The surface this nanobody covers on its target, a PhoU domain-containing protein from an unclassified Methylobacterium, is built from helices, with a nonpolar patch lying beside several acidic side chains.

Target sequence: MRDLSPEDAQAVDRLAFHLLREAYCDLAGVMMRANAEAARTVLGTIEQRLTDTLGRFHSETAEGAASTAIVIAVGDRIGDVMDEAQNRTGAGASALRRAADPRS

Starting nanobody (VHH): EVQLVESGGGLVQPGGSLRLSCAASGSIRIINVMAWYRQAPGKGRELVAGIRSSGKTKYADSVKGRFTISRDNAKNTLYLQMNSLRPEDTAVYYCAFLYGLSFSSEINVYWGQGTLVTVSS

Predicted starting complex, target first:
């Protein structure tokens, strides 16, 4: 069963991505419950590494609208996972804003 | 390094409209999030709206239906159209550039100096 149809191969990729997204969100939740400050640092570092990797992938591949469109679309899908993980932990919108507050 | 310059703030009566602009310059990567935050006196800074390079948007519940975020990727310029303004919208509005993938990125956030919006009769 190594030769899947194109439709079946796409379904495999979709399901695998979904399961990894759920695992990532579960792990983020476990880390936040254990130590919220350390978890935020680790999750932020992971996001930074992924952002840098997509930037390097874009600059190292053939130029053109198709390459840019692929990198942007991949970034969107990964960004949705990152936002979902933060929504489940309650860490998202308030943590960075409070730490970066420039007010008196 | 990214530099951000906001404009368009001012004094407006309740029910009025304003359009904020933010010009970004410097080392701008294609994967980014731009956003508007605001900070009322005595309160913390809060997300108003964000927009990814793809054009996907996110809004705070308090501004949905009244505010519209948009961006011009060719000019690296961010906009916020604010309609049906209320006194509680009074705040300093900050442009933010988030070097990351999510609307809630916690690292490498660049801020403008802010533009004051006052809604008062």
């Amino acid at each position: 069963m190594r030769d899947l149809s194109p439709e079946d191969a796409q379904a495999v990729d979709r399901l695998a991505f979904h399961l990894l997204r759920e695992a990532y969100c579960d792990l983020a939740g476990v880390m936040m419950r254990a130590n919220a400050e350390a978890a935020r640092t680790v999750l932020g570092t992971i996001e930074q590494r992924l952002t840098d990797t997509l930037g390097r992938f874009h600059s190292e591949t053939a130029e053109g609208a198709a390459s840019t469109a692929i990198v942007i679309a991949v970034g969107d899908r990964i960004g949705d996972v990152m936002d979902e993980a933060q929504n489940r932990t309650g860490a998202g919108a308030s943590a960075l804003r409070r730490a970066a507050d420039p007010r008196s | 390094e990214v530099q951000l310059v906001e404009s368009g703030g001012g004094l407006v009566q309740p029910g009025g409209s304003l359009r904020l602009s933010c010009a970004a310059s410097g080392s701008i990567r294609i994967i980014n999030v731009m956003a508007w935050y605001r900070q009322a006196p005595g309160k913390g800074r809060e997300l108003v709206a964000g927009i990814r390079s793809s054009g996907k948007t996110k809004y705070a519940d308090s501004v949905k239906g009244r505010f519209t975020i948009s961006r011009d990727n060719a000019k690296n310029t961010l906009y916020l159209q604010m309609n049906s303004l209320r006194p509680e919208d009074t705040a300093v509005y900050y442009c933010a550039f988030l070097y990351g993938l999510s609307f809630s990125s916690e690292i490498n956030v660049y801020w403008g100096q802010g533009t004051l919006v006052t809604v008062s009769s």

Residues are numbered sequentially along each chain, with no antibody scheme. In the starting design, CDR1 rests on target His58, Val71 and Ile72, CDR2 faces target Asp76, Asp80 and Asp83, and CDR3 reaches across to target Glu47. All structures and outcomes here are computed from models of the interface, and none is measured. Each mutant is built on, and compared with, the working design, meaning the best so far.

The Y99W/N108D mutant leaves predicted binding about the same. Both CDR3 positions are peripheral: binder Tyr99 only grazes target Thr51, tryptophan finds no lasting partner, and residue 108 brushes target Gln48 as either asparagine or aspartate. Neither substitution is kept.

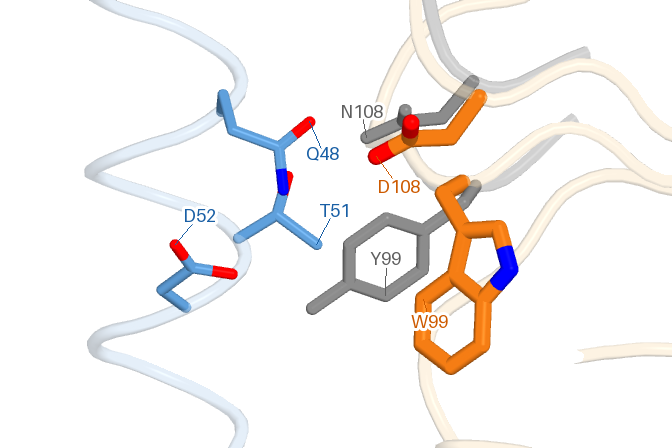
Y99W/N108D near target Gln48, Thr51 and Asp52, with old side chains gray, new ones orange and target residues blue. Here and below, any dashes link polar atoms that lie close in one sampled model; some don't hold up in repeat predictions, and the text doesn't count them.

With I31P, predicted binding is stronger. In CDR1, Ile31 lies against target Val71 and Ile72; proline meets Leu54 and Val71, while binder Ile30 and Ser53 take up Ile72. Its compact ring, which restricts the backbone, may help seat the loop on this nonpolar patch. This mutant becomes the working design.

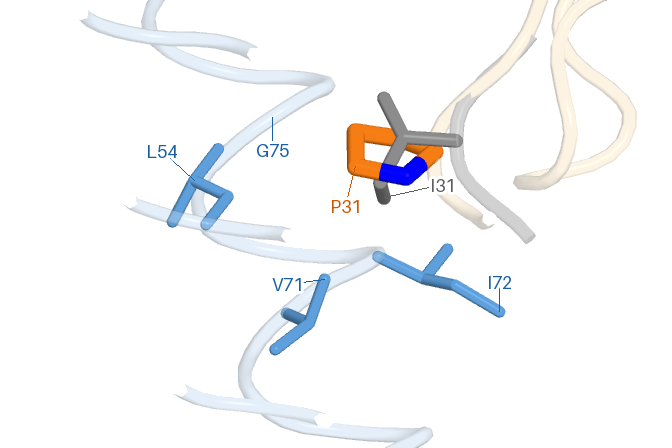
I31P with target Leu54, Val71, Ile72 and Gly75.

G100D/L101F makes predicted binding much weaker. Aspartate replaces a barely engaged CDR3 glycine and puts negative charge beside target Glu47. Phenylalanine still reaches target Thr51, Leu54 and Ile78, but lacks the backbone hydrogen bond that binder Leu101 makes to Glu47. Repulsion, added bulk or both could be responsible.

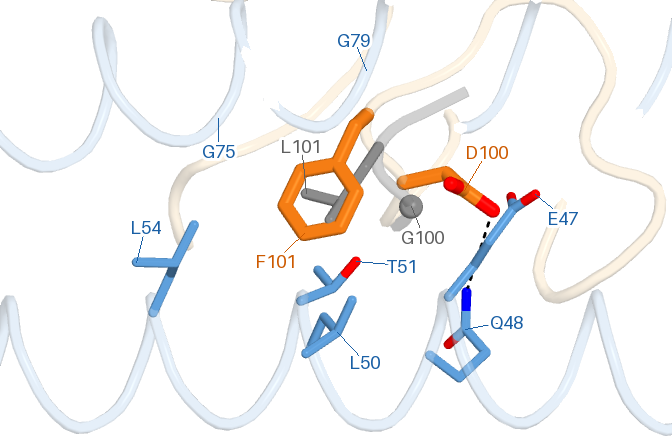
G100D/L101F with target Glu47, Leu50, Thr51 and Leu54.

Predicted binding is also far weaker for S53L/S54N/K56L, which has no reliable pose. In the working design's CDR2, Ser53 touches target Ile72, Ser54 hydrogen-bonds to target Asp76, and Lys56 forms a salt bridge with target Asp80. Leucine cannot replace that charge, though the individual effects are unresolved.

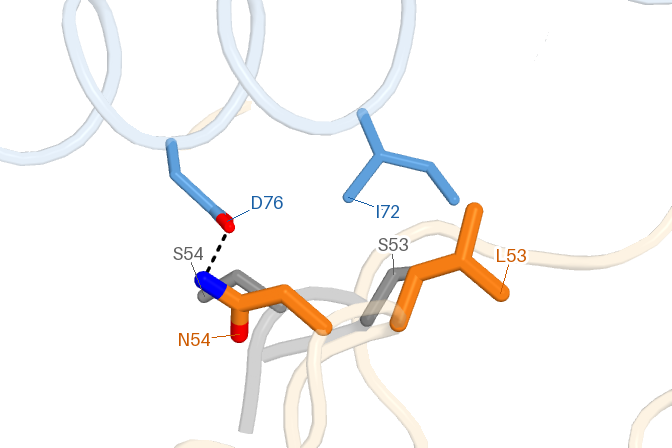
S53L and S54N with target Ile72 and Asp76.

For I30Y/R52Y/S102K, predicted binding weakens sharply and the placement becomes uncertain. Each loop is altered: binder Ile30 covers target His58, Thr68, Val71 and Ile72, binder Arg52 pairs with target Asp76, Asp80 and Asp83, and binder Ser102 hydrogen-bonds to target Glu47. Any of these could account for the loss.

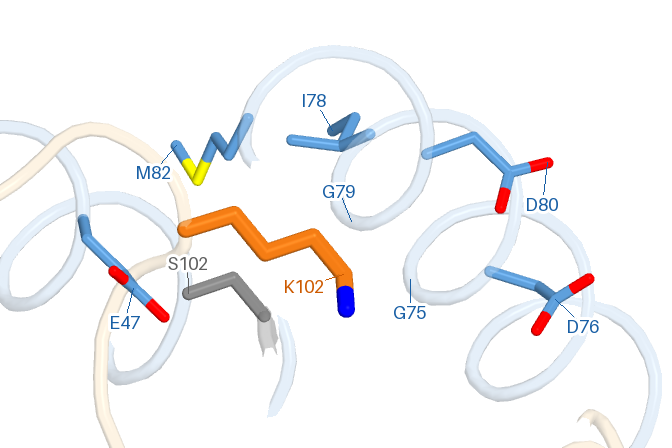
S102K laid onto the earlier pose, with target Glu47, Gly79 and Met82.

R29H makes no appreciable difference to predicted binding. Arg29 of CDR1, paired with target Asp52 at the start, has no persistent partner in the working design, and histidine gains none. The arginine stays.

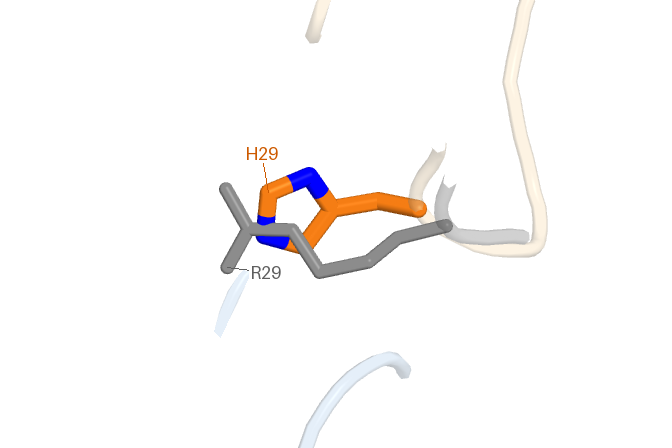
R29H, with no target residue close enough to draw.

The S53W/L101H mutant has much weaker predicted binding. Tryptophan touches target Ile72, as the CDR2 serine does. Histidine in CDR3 lies against target Gly75 and Gly79, giving up leucine's contacts with Glu47, Thr51, Leu54 and Ile78, and binder Ser102 loses its side-chain bond to Glu47. A polar ring seems poorly suited here, although tryptophan may share the blame.

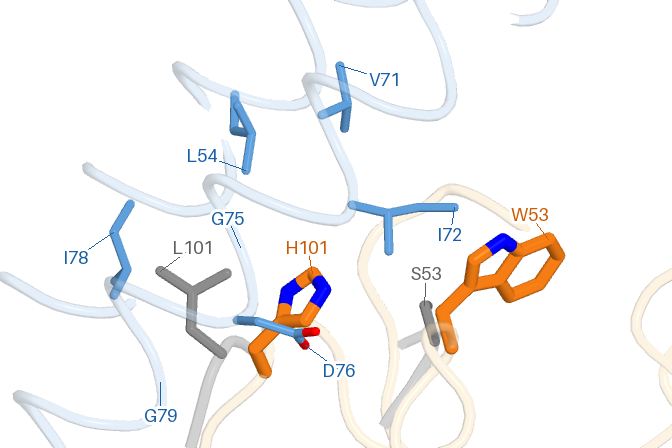
S53W/L101H with target Leu54, Ile72, Gly75 and Gly79.

Predicted binding holds level with I107L. Isoleucine in CDR3 rests on target Gly44 and Gln48, and leucine retains only Gly44. The exact shape of this side chain appears to matter little, and it is left as it was.

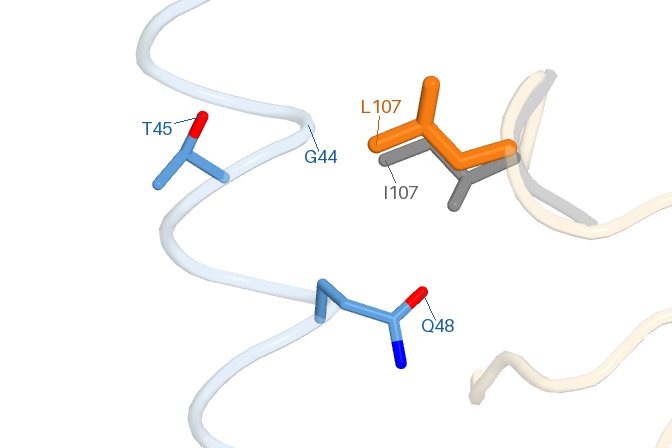
I107L with target Gly44, Thr45 and Gln48.

R52K/K56R/L101S gives weaker predicted binding. The CDR2 charges still reach target Asp80 and Asp83, and binder Ser101 keeps the backbone bond to target Glu47, but serine is too small to reproduce leucine's nonpolar packing. The pose shifts, and binder Ile30 leaves target His58, Thr68 and Val71. New hydrogen bonds from binder Asn32 and Ser53 to target Asp76 apparently do not compensate.

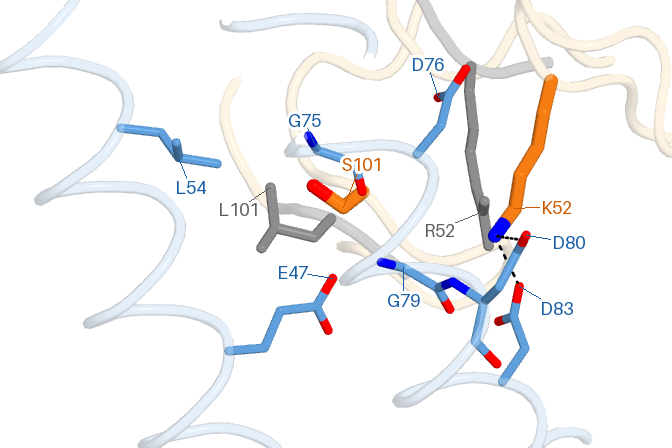
R52K and L101S with target Glu47, Gly75, Asp80 and Asp83.

With Y99K/E106T/I107L, predicted binding is essentially unchanged. In CDR3, residue 99 remains marginal, residue 106 has no steady partner before or after, and residue 107 trades target Gly44 and Gln48 for a glancing contact with Thr41. Binder Ile30 sheds contacts without evident cost. The working design is retained.

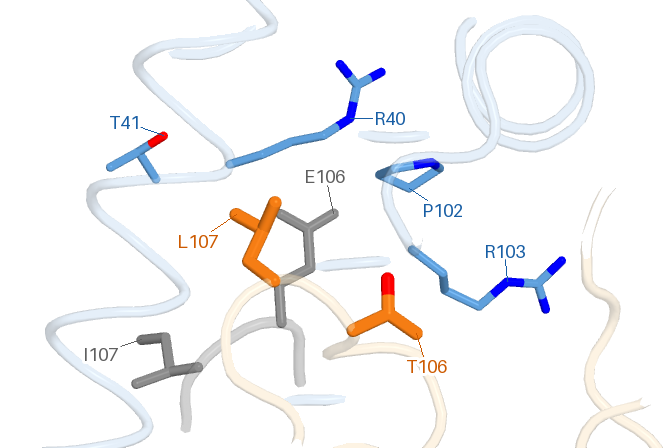
E106T and I107L near target Arg40 and Thr41, with the old binder laid onto the new pose.

S54E/L101W weakens predicted binding greatly, leaving no dependable pose. Glutamate would bring like charge to target Asp76, the hydrogen-bond partner of binder Ser54, and tryptophan may crowd the space that binder Leu101 fills between target Glu47 and Ile78. The two explanations cannot be separated.

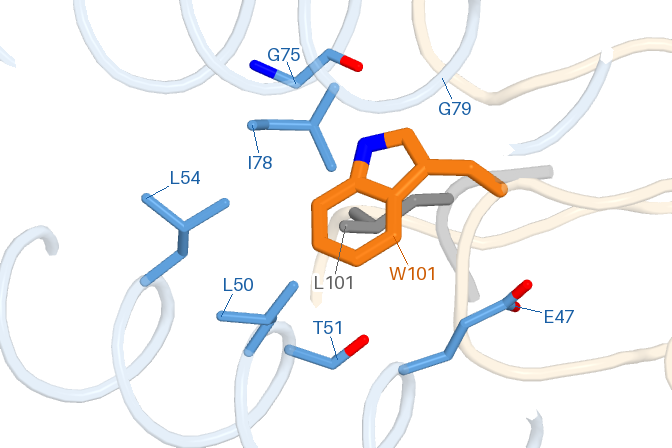
L101W with target Glu47, Thr51, Leu54 and Ile78.

R52Y alone makes predicted binding far weaker, again without a settled pose. The CDR2 arginine bridges target Asp76, Asp80 and Asp83 and hydrogen-bonds to the backbone of Asp76 and Gly79. Neutral tyrosine cannot balance this acidic cluster, which suggests that positive charge is needed. This substitution could by itself explain the I30Y/R52Y/S102K result.

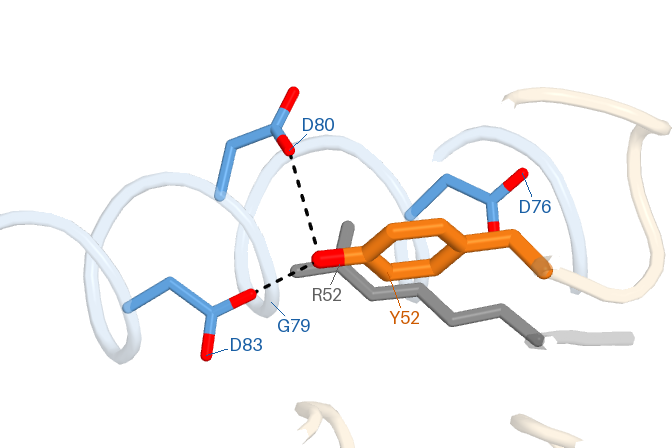
R52Y with target Asp76, Gly79, Asp80 and Asp83.

A large drop in predicted binding follows S53K/S102R/N108S, whose position cannot be modelled with confidence. The original binder residues touch target Ile72, hydrogen-bond to Glu47 and hydrogen-bond to Gln48, respectively. Arginine might seem a natural partner for Glu47, but a long side chain may not fit where serine does; the other substitutions leave this unproven.

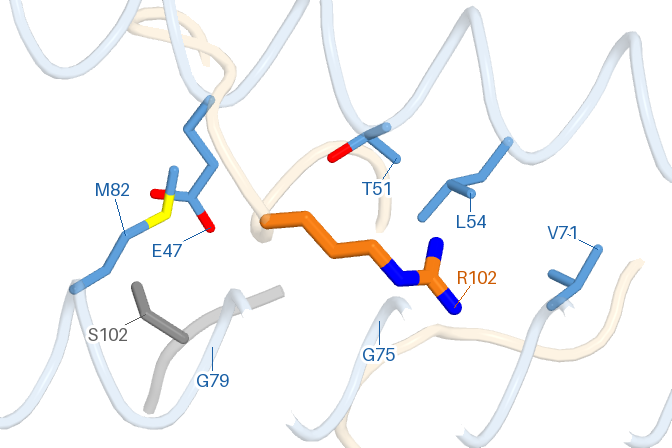
S102R laid onto the earlier pose, with target Glu47, Thr51 and Met82.

For R52K/G100A/I107E, predicted binding is stronger. Binder Lys52 keeps the salt bridges to target Asp80 and Asp83, and binder Lys56 takes over Asp76, so the cluster remains paired. In CDR3, Ala100 merely skims target Glu47 and Thr51, like glycine before it, and Glu107 stays against target Gln48. The contacts single out no source for the gain, but lysine is evidently acceptable at position 52. All three substitutions enter the working design.

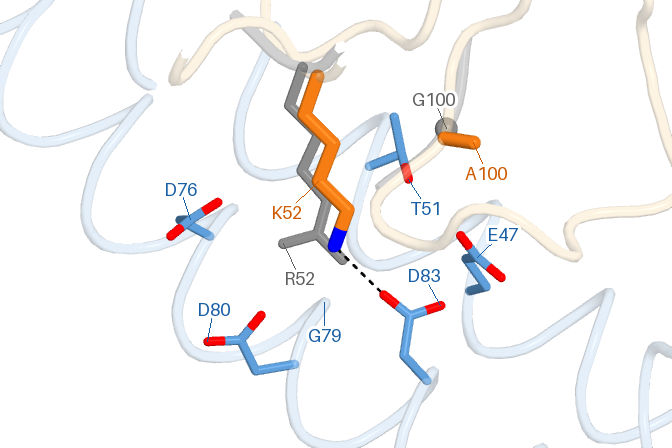
R52K and G100A with target Glu47, Asp76, Asp80 and Asp83.

S54R/Y99P leaves predicted binding much weaker. Arginine in CDR2 spreads over target Ile72, Ala73 and Asp76 without forming a salt bridge, and binder Lys56 loses its own bridge to Asp76. In CDR3, Tyr99 now makes a backbone hydrogen bond to target Gln48, which is absent with proline. Either disturbance could be costly.

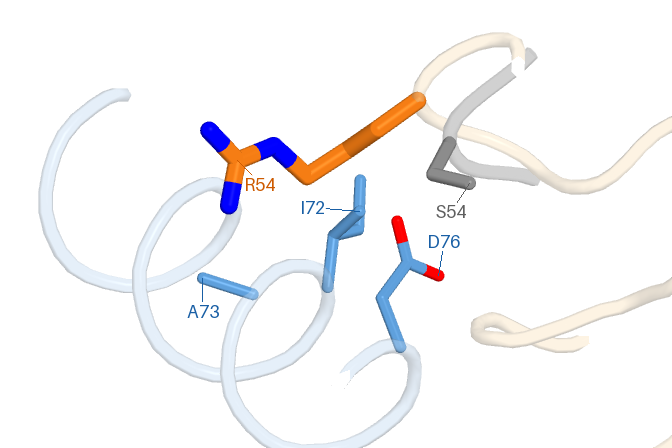
S54R with target Ile72, Ala73 and Asp76.

Predicted binding grows stronger with R29H/L98Q. Whereas binder Arg29 only grazes target Asp52 and Gly55, histidine lies against target His58 and hydrogen-bonds to Thr68. Binder Ile30 withdraws from that area, and binder Pro31 gains target Val71 and Ile72. CDR3 residue 98 has no lasting target contact as leucine or glutamine. Since R29H alone was neutral earlier, the gain may depend on Gln98 or the intervening substitutions. Both changes are carried forward.

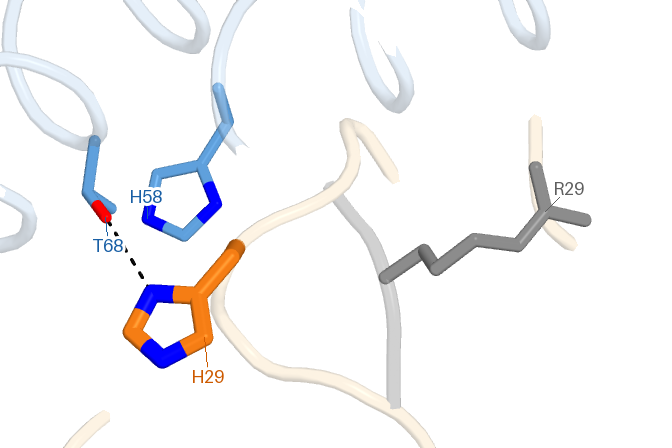
R29H with target His58 and Thr68, the old binder laid onto the new pose.

S105G scarcely alters predicted binding. The CDR3 serine only brushes target Glu47 and Gln48, and glycine stays near Glu47. Neighbouring Ser104 loses its hydrogen bonds to target Asp83, suggesting that these are dispensable. Ser105 remains.

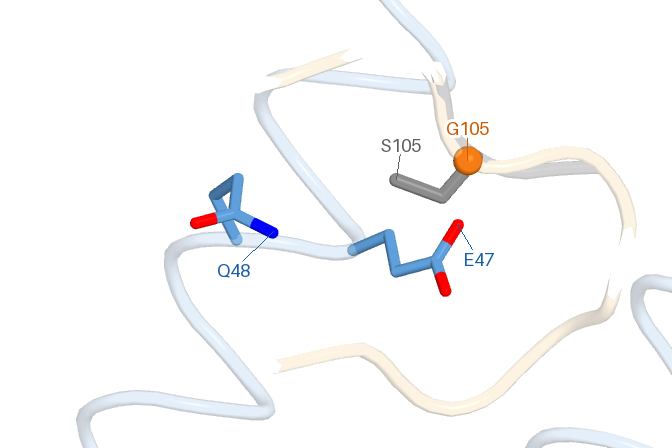
S105G with target Glu47 and Gln48.

With I28S/S104R, predicted binding is far weaker and no convincing pose emerges. Ile28 of CDR1 makes only light contact with target Thr68 and Ile72, while Ser104 of CDR3 bonds to target Asp83 and rests on Gln86. Given the tolerance of S105G, arginine's bulk or an altered CDR1 shape is a likelier cause than the lost bonds.

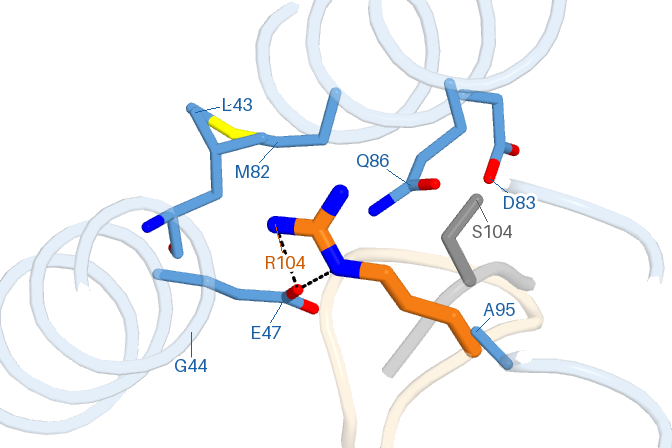
S104R with target Glu47, Met82, Asp83 and Gln86.

Y99N makes predicted binding much weaker. The CDR3 backbone bond to target Gln48 disappears, binder His29 leaves target His58 and Thr68, and binder Pro31 leaves target Val71. Asparagine could in principle make the same backbone bond, so tyrosine may act by supporting the loops. Tryptophan and lysine were tolerated in earlier combinations, hinting that size matters or that this dependence arose later.

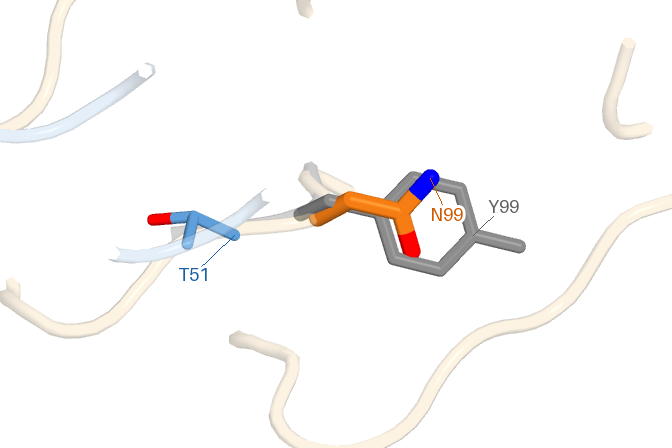
Y99N with target Thr51.

The best design overall carries R29H/I31P/R52K/L98Q/G100A/I107E. Its modelled interface is confident, and its predicted binding is far stronger than that of the starting nanobody.

Final sequence: EVQLVESGGGLVQPGGSLRLSCAASGSIHIPNVMAWYRQAPGKGRELVAGIKSSGKTKYADSVKGRFTISRDNAKNTLYLQMNSLRPEDTAVYYCAFQYALSFSSEENVYWGQGTLVTVSS

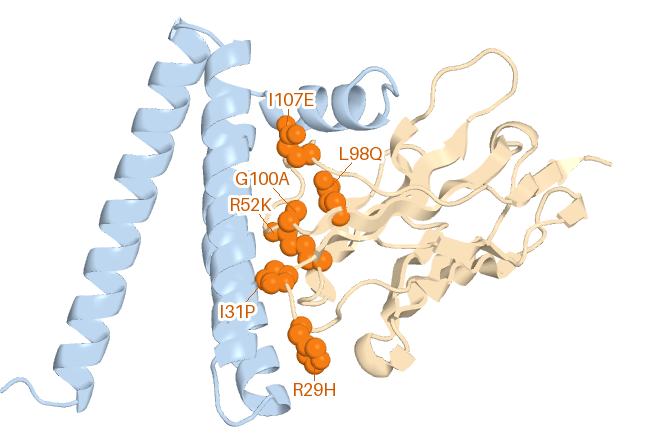
The final complex, with the target pale blue, the binder pale orange and side chains that differ from the start as orange spheres.

Against this target, the predictions favor positive charge at binder positions 52 and 56, facing target Asp76, Asp80 and Asp83, with lysine serving at both and small serines at 53 and 54. On the nonpolar patch of target Leu54, Val71 and Ile72, they favor proline at binder position 31; histidine at 29 can extend the contact to target His58 and Thr68.

In CDR3, the favored arrangement is a medium-sized aliphatic side chain, Leu101, against target Thr51, Gly75, Ile78 and Met82, with its backbone and binder Ser102 hydrogen-bonded to target Glu47. Tyrosine is best retained at binder position 99, while 105 to 107 are more permissive.

The clearest substitutions to avoid are R52Y and Y99N, each damaging on its own. Evidence from combined mutants also argues against aromatic or polar replacements for binder Leu101, acidic side chains beside target Glu47 or Asp76, and long basic side chains in place of binder serines 53, 54, 102 and 104. Even on this acidic surface, positive charge appears useful only where it has room to meet a partner.